Mutating an antibody Fv against a molybdopterin synthase subunit

The target is the molybdopterin synthase sulfur carrier subunit from Kyrpidia: MRVNVLWFAELADRMNERETVIELPEGVAVRDLRGRVGDQFGQIADLLDRCMVAINGEYAGPERVLKSGDQVAFIPPVSGG

The starting Fv, numbered sequentially along each chain (H: marks heavy, L: light, and unprefixed residues are the target's): VH: EVQLQQSGAELVKPGASVKLSCTASGFTFTNHFLHWVKQRPEKGLEWIGRINTYNGAAKYDPKFQDKATITADTSSNTAYLQLSSLTSEDTAVYYCAGLSQLSGSYWGQGTTLTVSS VL: DIQMTQSPASLSASVGETVTITCRASGNISFFLAWYQQKQGKSPQLLVYNAYTLADGVPSRFSGSGSGTQYSLKINSLQPEDFGSYYCQHNYNSLVTFGGGTKLEIK

This is the structural model for those sequences.
Amino acid sequence: MRVNVLWFAELADRMNERETVIELPEGVAVRDLRGRVGDQFGQIADLLDRCMVAINGEYAGPERVLKSGDQVAFIPPVSGG
Amino acid sequence: EVQLQQSGAELVKPGASVKLSCTASGFTFTNHFLHWVKQRPEKGLEWIGRINTYNGAAKYDPKFQDKATITADTSSNTAYLQLSSLTSEDTAVYYCAGLSQLSGSYWGQGTTLTVSS
Amino acid sequence: DIQMTQSPASLSASVGETVTITCRASGNISFFLAWYQQKQGKSPQLLVYNAYTLADGVPSRFSGSGSGTQYSLKINSLQPEDFGSYYCQHNYNSLVTFGGGTKLEIK
Repeated sequence: MRVNVLWFAELADRMNERETVIELPEGVAVRDLRGRVGDQFGQIADLLDRCMVAINGEYAGPERVLKSGDQVAFIPPVSGG
Repeated sequence: EVQLQQSGAELVKPGASVKLSCTASGFTFTNHFLHWVKQRPEKGLEWIGRINTYNGAAKYDPKFQDKATITADTSSNTAYLQLSSLTSEDTAVYYCAGLSQLSGSYWGQGTTLTVSS
Repeated sequence: DIQMTQSPASLSASVGETVTITCRASGNISFFLAWYQQKQGKSPQLLVYNAYTLADGVPSRFSGSGSGTQYSLKINSLQPEDFGSYYCQHNYNSLVTFGGGTKLEIK
């Protein structure tokens, strides 16, 4: 399945883009996406444990199961740069 | 085009140390993890560890924690594997690799290390 | 820390046969498993990722399957160019683990 990951604040700056399509196995949860992103992108790996995740505009916990086409936002907790 | 170019073959004596290199081209070096993999003659692949080329942080398989040191130099786009206290068990081909899950993997050509008394 | 047990260690088969290589994880790996092919004297090449997604340019006679702790690579209608070694690989929490490998020999 494919999800659209949206990068905010420091994440967007380090990724040099605002969104990335990530391919995942079917039926995986938010924690699995966080792990995959951390294993793929070295430039943001150290920030990910502190990020909140929102799916389609709503906060989601680590157990939330992802669906194909989900819009997934990683939101850093610190608003300063 | 993405390339990982590894240093040449090494013949060394037991007890010595060696430093192998892997130079990257064709991509942004600092956005990646670079991995080192050992393959003994007629044996399987063993993951040694990897380095985050953005911040220089390395992580290792426990079997290699006291054997290997992985570093990177961003000014030369080069990662290094240092192996210490060499024994005959360290005789192997050593690969550097980018283990991407999106567009495939890129592997260096391998460096043959021979430890012989 | 996840251990990967791959079987068989070696396999002989004829051109045109179908073979299956199996990898068992010591814990649930949630489809985060890749398969690599290595021909003698060459670097490994990715065949399958996410347990069942073919990498670009890989022939459709290769397929991955499985779930939980047990995964398989199937090669339909073996061709002469398929001989070599095959490895499963799991990537978990910045750790990478390879299976022990399977040497595939064509009769």

All structures and binding effects described here are computed predictions, and none has been measured.

What does L:p.Tyr49His do in the light-chain framework? Result: The calculation is indifferent, so the starting design remains the template. L:Tyr49 hydrogen-bonds to Glu23 on a target strand, whereas the shorter histidine hardly reaches it. H:Leu102 gains contact with Phe41, which may offset the loss.

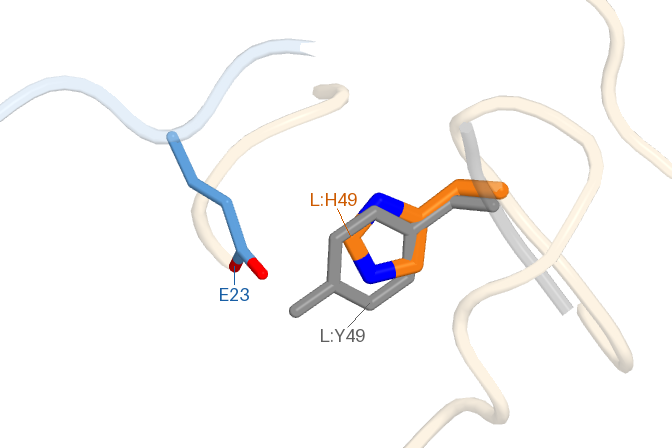
L:p.Tyr49His beside Glu23, with the old side chain gray, the new one orange and target residues blue. Each close-up shows one of several predicted models, with close polar atoms joined by dashes; a bond that most other predictions lack is treated as absent in the text.

How does L:p.Ser30Thr fare in CDR-L1? Result: The mutation is computed to be neutral and is left behind. Serine only grazes Pro25 and Val28, while threonine rests against Asp32 and hydrogen-bonds to it. A new bond need not bring a predicted gain.

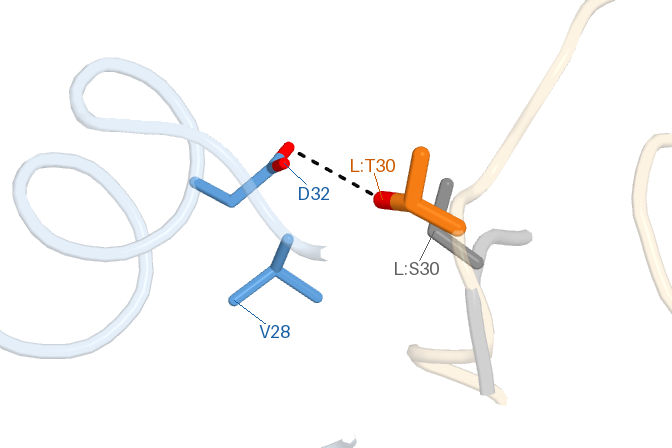
L:p.Ser30Thr with Val28 and Asp32.

What happens with L:p.Asn91Leu in CDR-L3? Result: This variant is favored by the calculation and becomes the template. Asparagine makes little contact with Asp39, on a target helix, but leucine settles against it, probably filling the space better. H:Leu102 also meets Phe41, while the L:Phe32 contact with Pro25 and the L:Tyr49 bond to Glu23 lapse.

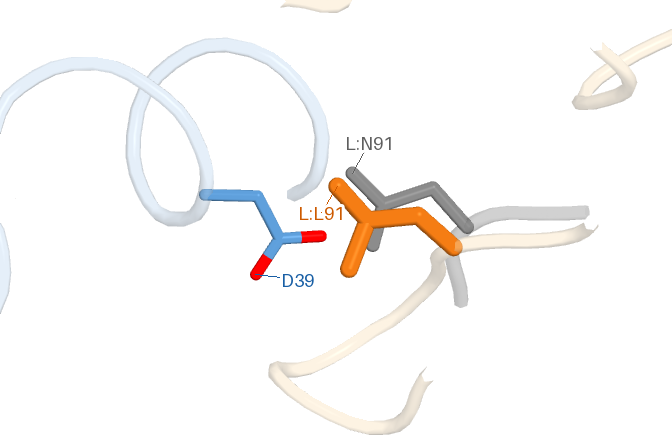
L:p.Asn91Leu next to Asp39.

What is the effect of H:p.Tyr54Asp in CDR-H2? Result: It is computed to be strongly unfavorable, and tyrosine stays. H:Tyr54 lies against Arg14 and Gln43 and hydrogen-bonds to Arg14. Aspartate keeps only the Gln43 contact. An acid might seem a natural partner for arginine, but this one appears too short to replace the ring's reach and broad surface.

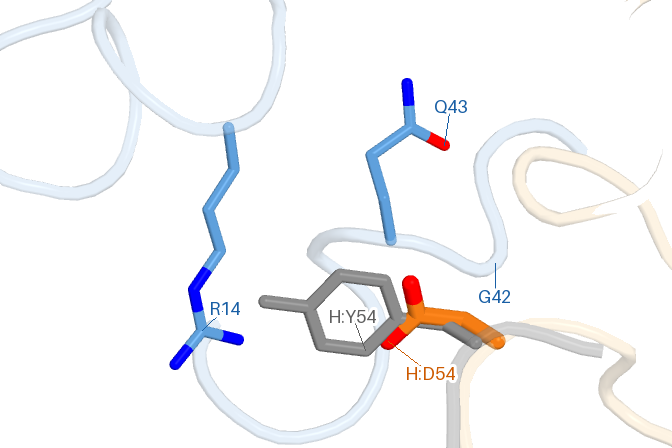
H:p.Tyr54Asp with Arg14, Gly42 and Gln43.

How does L:p.Phe32Leu + L:p.Leu91Ile + L:p.Ser94Lys perform across CDR-L1 and CDR-L3? Result: The calculation disfavors the trio, which is dropped. L:Leu32 keeps the phenylalanine's contact with Arg36 but loses Asp32. L:Ile91 still meets Asp39, and L:Lys94 adds a salt bridge to it while retaining the backbone bond. Arg36 trades its hydrogen bond with H:Gln101 for one with the L:Ser30 backbone. Losing the aromatic ring may matter, but no single mutation can be blamed.

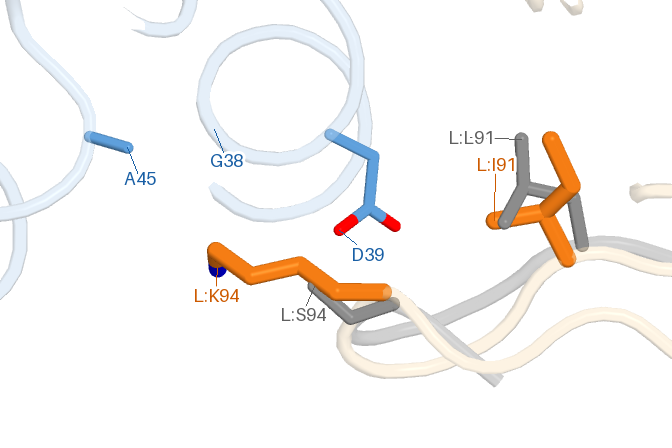
L:p.Ser94Lys and L:p.Leu91Ile with Gly38, Asp39 and Ala45.

What about H:p.Phe33Arg in CDR-H1? Result: Arginine is computed to be unfavorable and is not kept. H:Phe33 covers Asp39, Gln40, Gly42 and Ala45, where the target helix runs into a loop. Arginine exchanges that coverage for a salt bridge with Asp39 and a hydrogen bond to the Gly38 backbone. These polar links compete with water and probably cannot repay the lost packing.

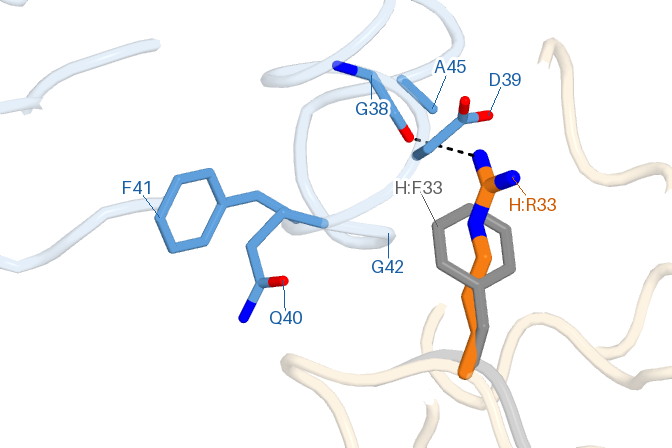
H:p.Phe33Arg with Gly38, Asp39, Gln40, Gly42 and Ala45.

Where does L:p.Asn93Asp in CDR-L3 lead? Result: The computed outcome is essentially unchanged, and the template stands. Both residues bond to Asp39 through their backbone, which may explain why even a negative charge is tolerated near this acid. The H:Gln101 bond to Arg36 disappears without evident cost.

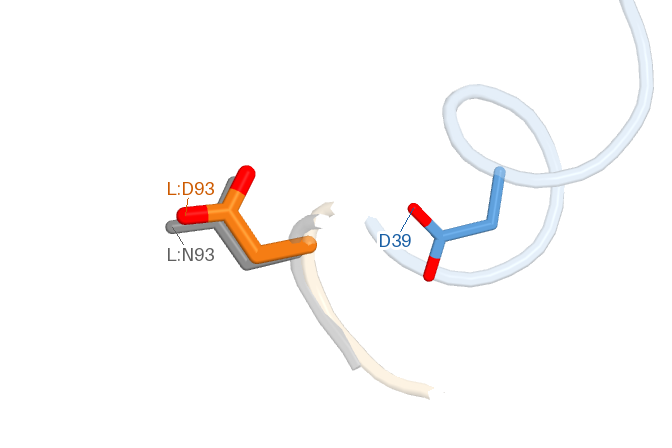
L:p.Asn93Asp beside Asp39.

What comes of L:p.Tyr92Lys in the same loop? Result: The calculation has no preference, so tyrosine remains. It only brushes Arg31 and Asp39, whereas lysine forms a salt bridge with Asp32. The light chain regains contacts with Pro25 and Glu23, but the heavy chain loses those with Ala45 and Phe41, so the changes may cancel.

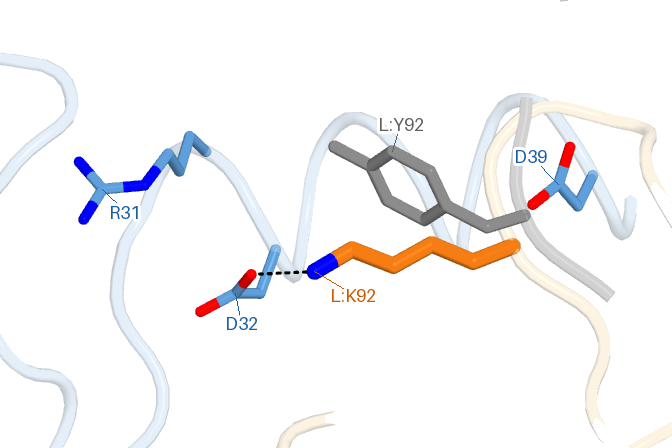
L:p.Tyr92Lys with Arg31, Asp32 and Asp39.

How does L:p.Ser94Asn fare, also in CDR-L3? Result: It is computed to be neutral and is set aside. Asparagine preserves serine's backbone hydrogen bond to Asp39, as lysine did, so that bond seems independent of the side chain. Arg36 again switches from H:Gln101 to the L:Ser30 backbone.

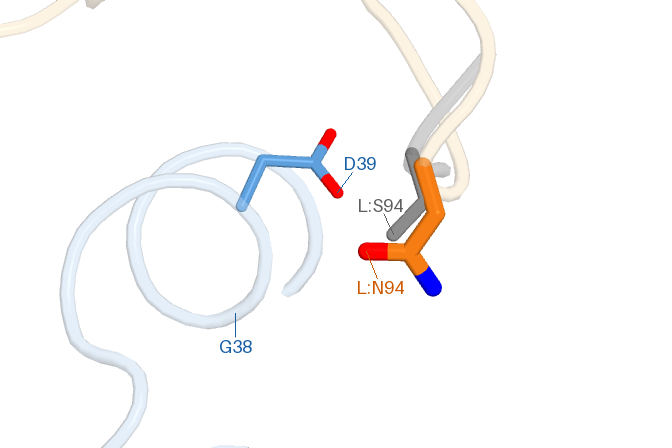
L:p.Ser94Asn near Gly38 and Asp39.

What does L:p.Tyr52Asp do in CDR-L2? Result: The variant is neither favored nor disfavored by the calculation and is not adopted. L:Tyr52 leans on Pro25 and bonds to the backbone of Leu24 and Glu26, while aspartate has no persistent target contact. L:Phe32 recovers Pro25 and L:Tyr49 recovers its bond to Glu23, so neighbors may compensate.

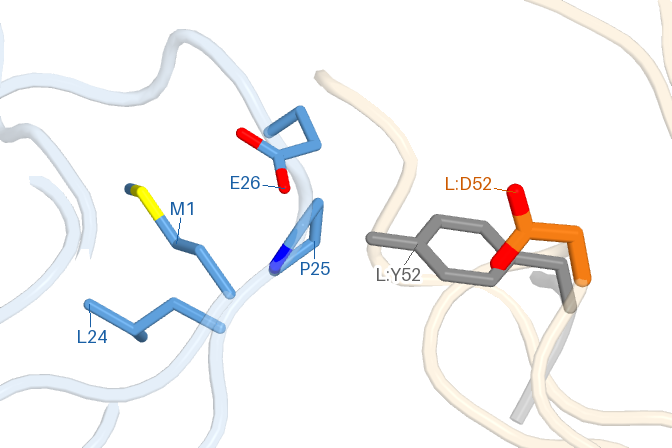
L:p.Tyr52Asp with Leu24, Pro25 and Glu26.

What happens with H:p.Gln101Pro in CDR-H3? Result: Proline is computed to be favorable and joins L:Leu91 in the template. Glutamine touches and hydrogen-bonds to Arg36, and its backbone bonds to Gln40. Proline gives up those bonds and nestles against Arg36, Asp39 and Gln40. The backbones of H:Leu102 and L:Ser30 now bond to Gln40 and Arg36, respectively, and L:Phe31 reaches Val28, although H:Leu102 leaves Phe41. The rigid ring plausibly holds the loop in a shape that suits this helix.

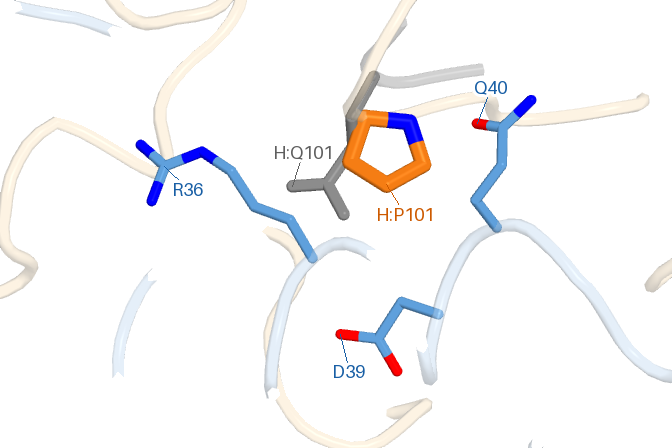
H:p.Gln101Pro with Arg36, Asp39 and Gln40.

How does H:p.Ser103Thr + L:p.Phe31Gly + L:p.Asn93Leu perform across CDR-H3, CDR-L1 and CDR-L3? Result: The calculation favors the combination, and all three mutations enter the template. The mutated sites do not explain why. H:Thr103 loses serine's faint contact with Gln40, and L:Leu93 keeps the same backbone bond to Asp39. L:Gly31 just skims Pro25, giving up the phenylalanine's packing against Pro25 and Val28 and its backbone bond to Arg36.

Elsewhere, H:Phe33 gains Gly38, H:Ser100 gains Gln40 and H:Leu102 regains Phe41, while heavy-chain contacts with Ile22 and Ala45 fade, as does that of H:Pro101 with Asp39. The Fv may sit slightly differently, but credit cannot be assigned to one mutation.

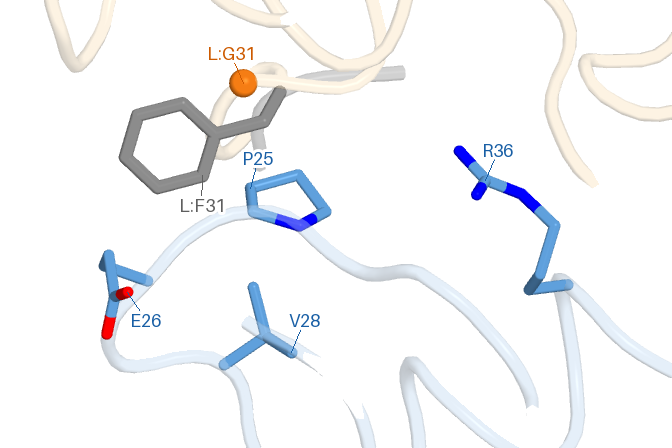
L:p.Phe31Gly with Pro25, Glu26, Val28 and Arg36.

What is the effect of H:p.Asn52Ser in CDR-H2? Result: Serine is disfavored by the calculation, so asparagine stays. H:Asn52 sits against Gly42 and hydrogen-bonds to its backbone, which glycine leaves accessible. Serine appears too short for that job and scarcely contacts it. H:Tyr54 picks up Gly42, but H:Phe33 loses Gly38.

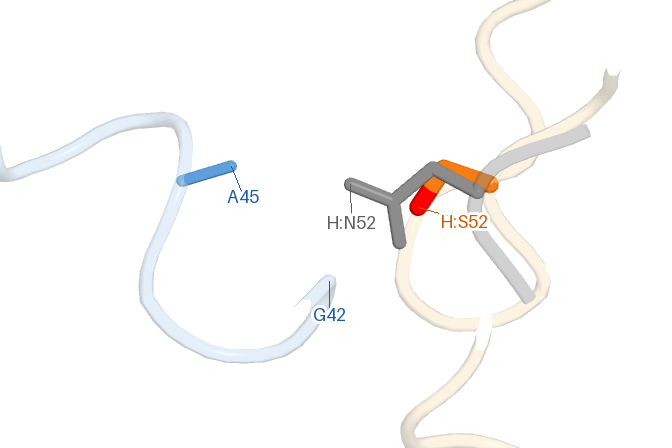
H:p.Asn52Ser with Gly42 and Ala45.

What comes of H:p.His32Lys + L:p.Gly31Ile + L:p.Phe32Tyr in CDR-H1 and CDR-L1? Result: This set is computed to be strongly unfavorable and is discarded. H:Lys32 loses the histidine's bond to the Gln40 backbone and only grazes Gly42. L:Ile31 makes firmer contact with Pro25 than glycine does. L:Tyr32 keeps Asp32 and Arg36 and adds hydrogen bonding to Asp32, but lets go of Leu24 and Pro25. The heavy chain's contacts with Gly38 and Phe41 also disappear. Either the lost histidine bond or crowding in CDR-L1 could contribute, and this variant cannot separate them.

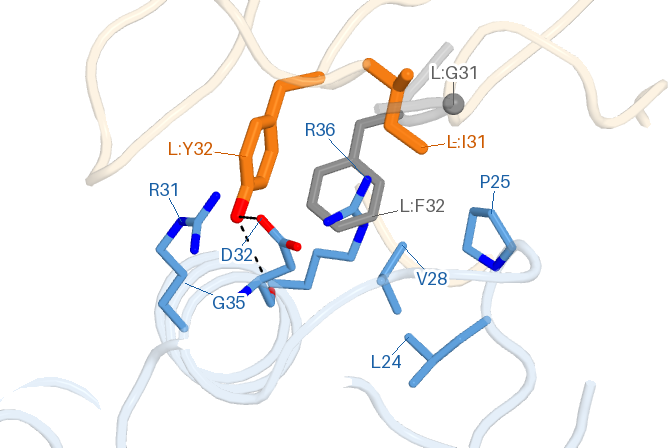
L:p.Phe32Tyr and L:p.Gly31Ile with Leu24, Pro25, Asp32 and Arg36.

How does L:p.Asn50Glu fare in CDR-L2? Result: The calculation disfavors it, and the template is unchanged. L:Asn50 hydrogen-bonds to both the Glu23 backbone and Arg36 while lying against Leu24 and Pro25. Glutamate keeps only marginal contact and forms no salt bridge with Arg36. It lacks the amide's ability to donate as well as accept hydrogen bonds, and Glu23 may repel it.

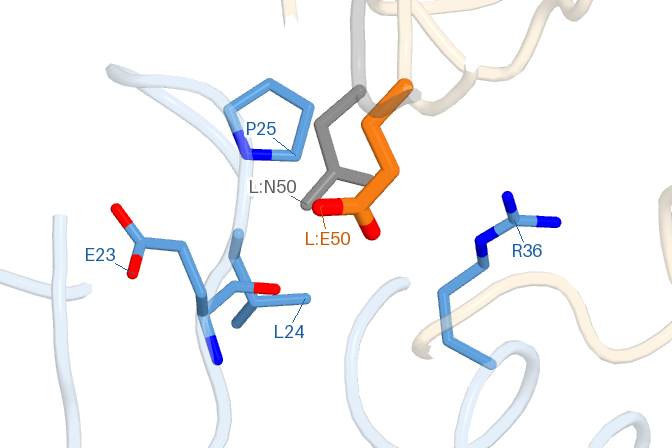
L:p.Asn50Glu with Glu23, Leu24, Pro25 and Arg36.

The best design overall is H:p.Gln101Pro + H:p.Ser103Thr + L:p.Phe31Gly + L:p.Asn91Leu + L:p.Asn93Leu. The calculation strongly favors it over the start and is confident in its interface. Its sequence is: VH: EVQLQQSGAELVKPGASVKLSCTASGFTFTNHFLHWVKQRPEKGLEWIGRINTYNGAAKYDPKFQDKATITADTSSNTAYLQLSSLTSEDTAVYYCAGLSPLTGSYWGQGTTLTVSS VL: DIQMTQSPASLSASVGETVTITCRASGNISGFLAWYQQKQGKSPQLLVYNAYTLADGVPSRFSGSGSGTQYSLKINSLQPEDFGSYYCQHLYLSLVTFGGGTKLEIK

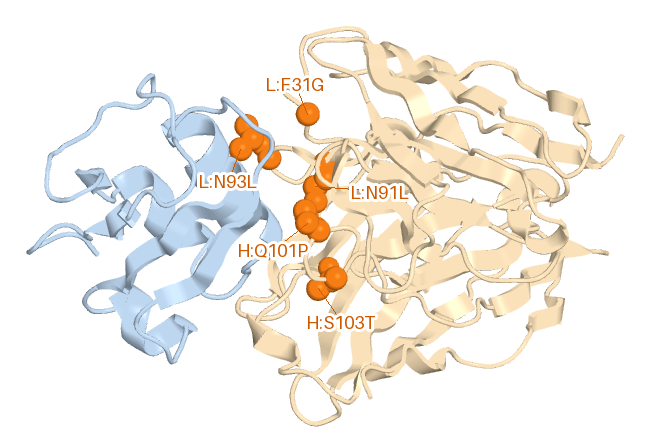
The final complex, with the target pale blue, the binder pale orange and side chains that differ from the start as orange spheres.

So what does this target want? The predictions favor close packing along the helical stretch from Arg36 to Gln40 and the loop that follows. That means leucine at L:91 against Asp39, proline at H:101 against Arg36, and aromatic rings at H:33, over Gly38 to Gly42, and at H:54, against Arg14 and Gln43. H:Leu102 covers Gln40 and Phe41. L:Phe32 spans Leu24, Pro25, Asp32 and Arg36 and looks worth keeping, although it was only changed in combinations.

For polar contacts, the predictions favor neutral side chains that reach the target's backbone: H:Asn52 at Gly42, L:Asn50 at Glu23 and, less certainly, H:His32 at Gln40. L:93 and L:94 hold Asp39 through their own backbones and allow some side-chain variety, and L:30, L:49, L:52 and L:92 each tolerate the replacement tried. The moves to avoid are shortening H:Asn52 and trading a well-seated ring or amide for a charge. No variant that adds a salt bridge here is computed to be favorable.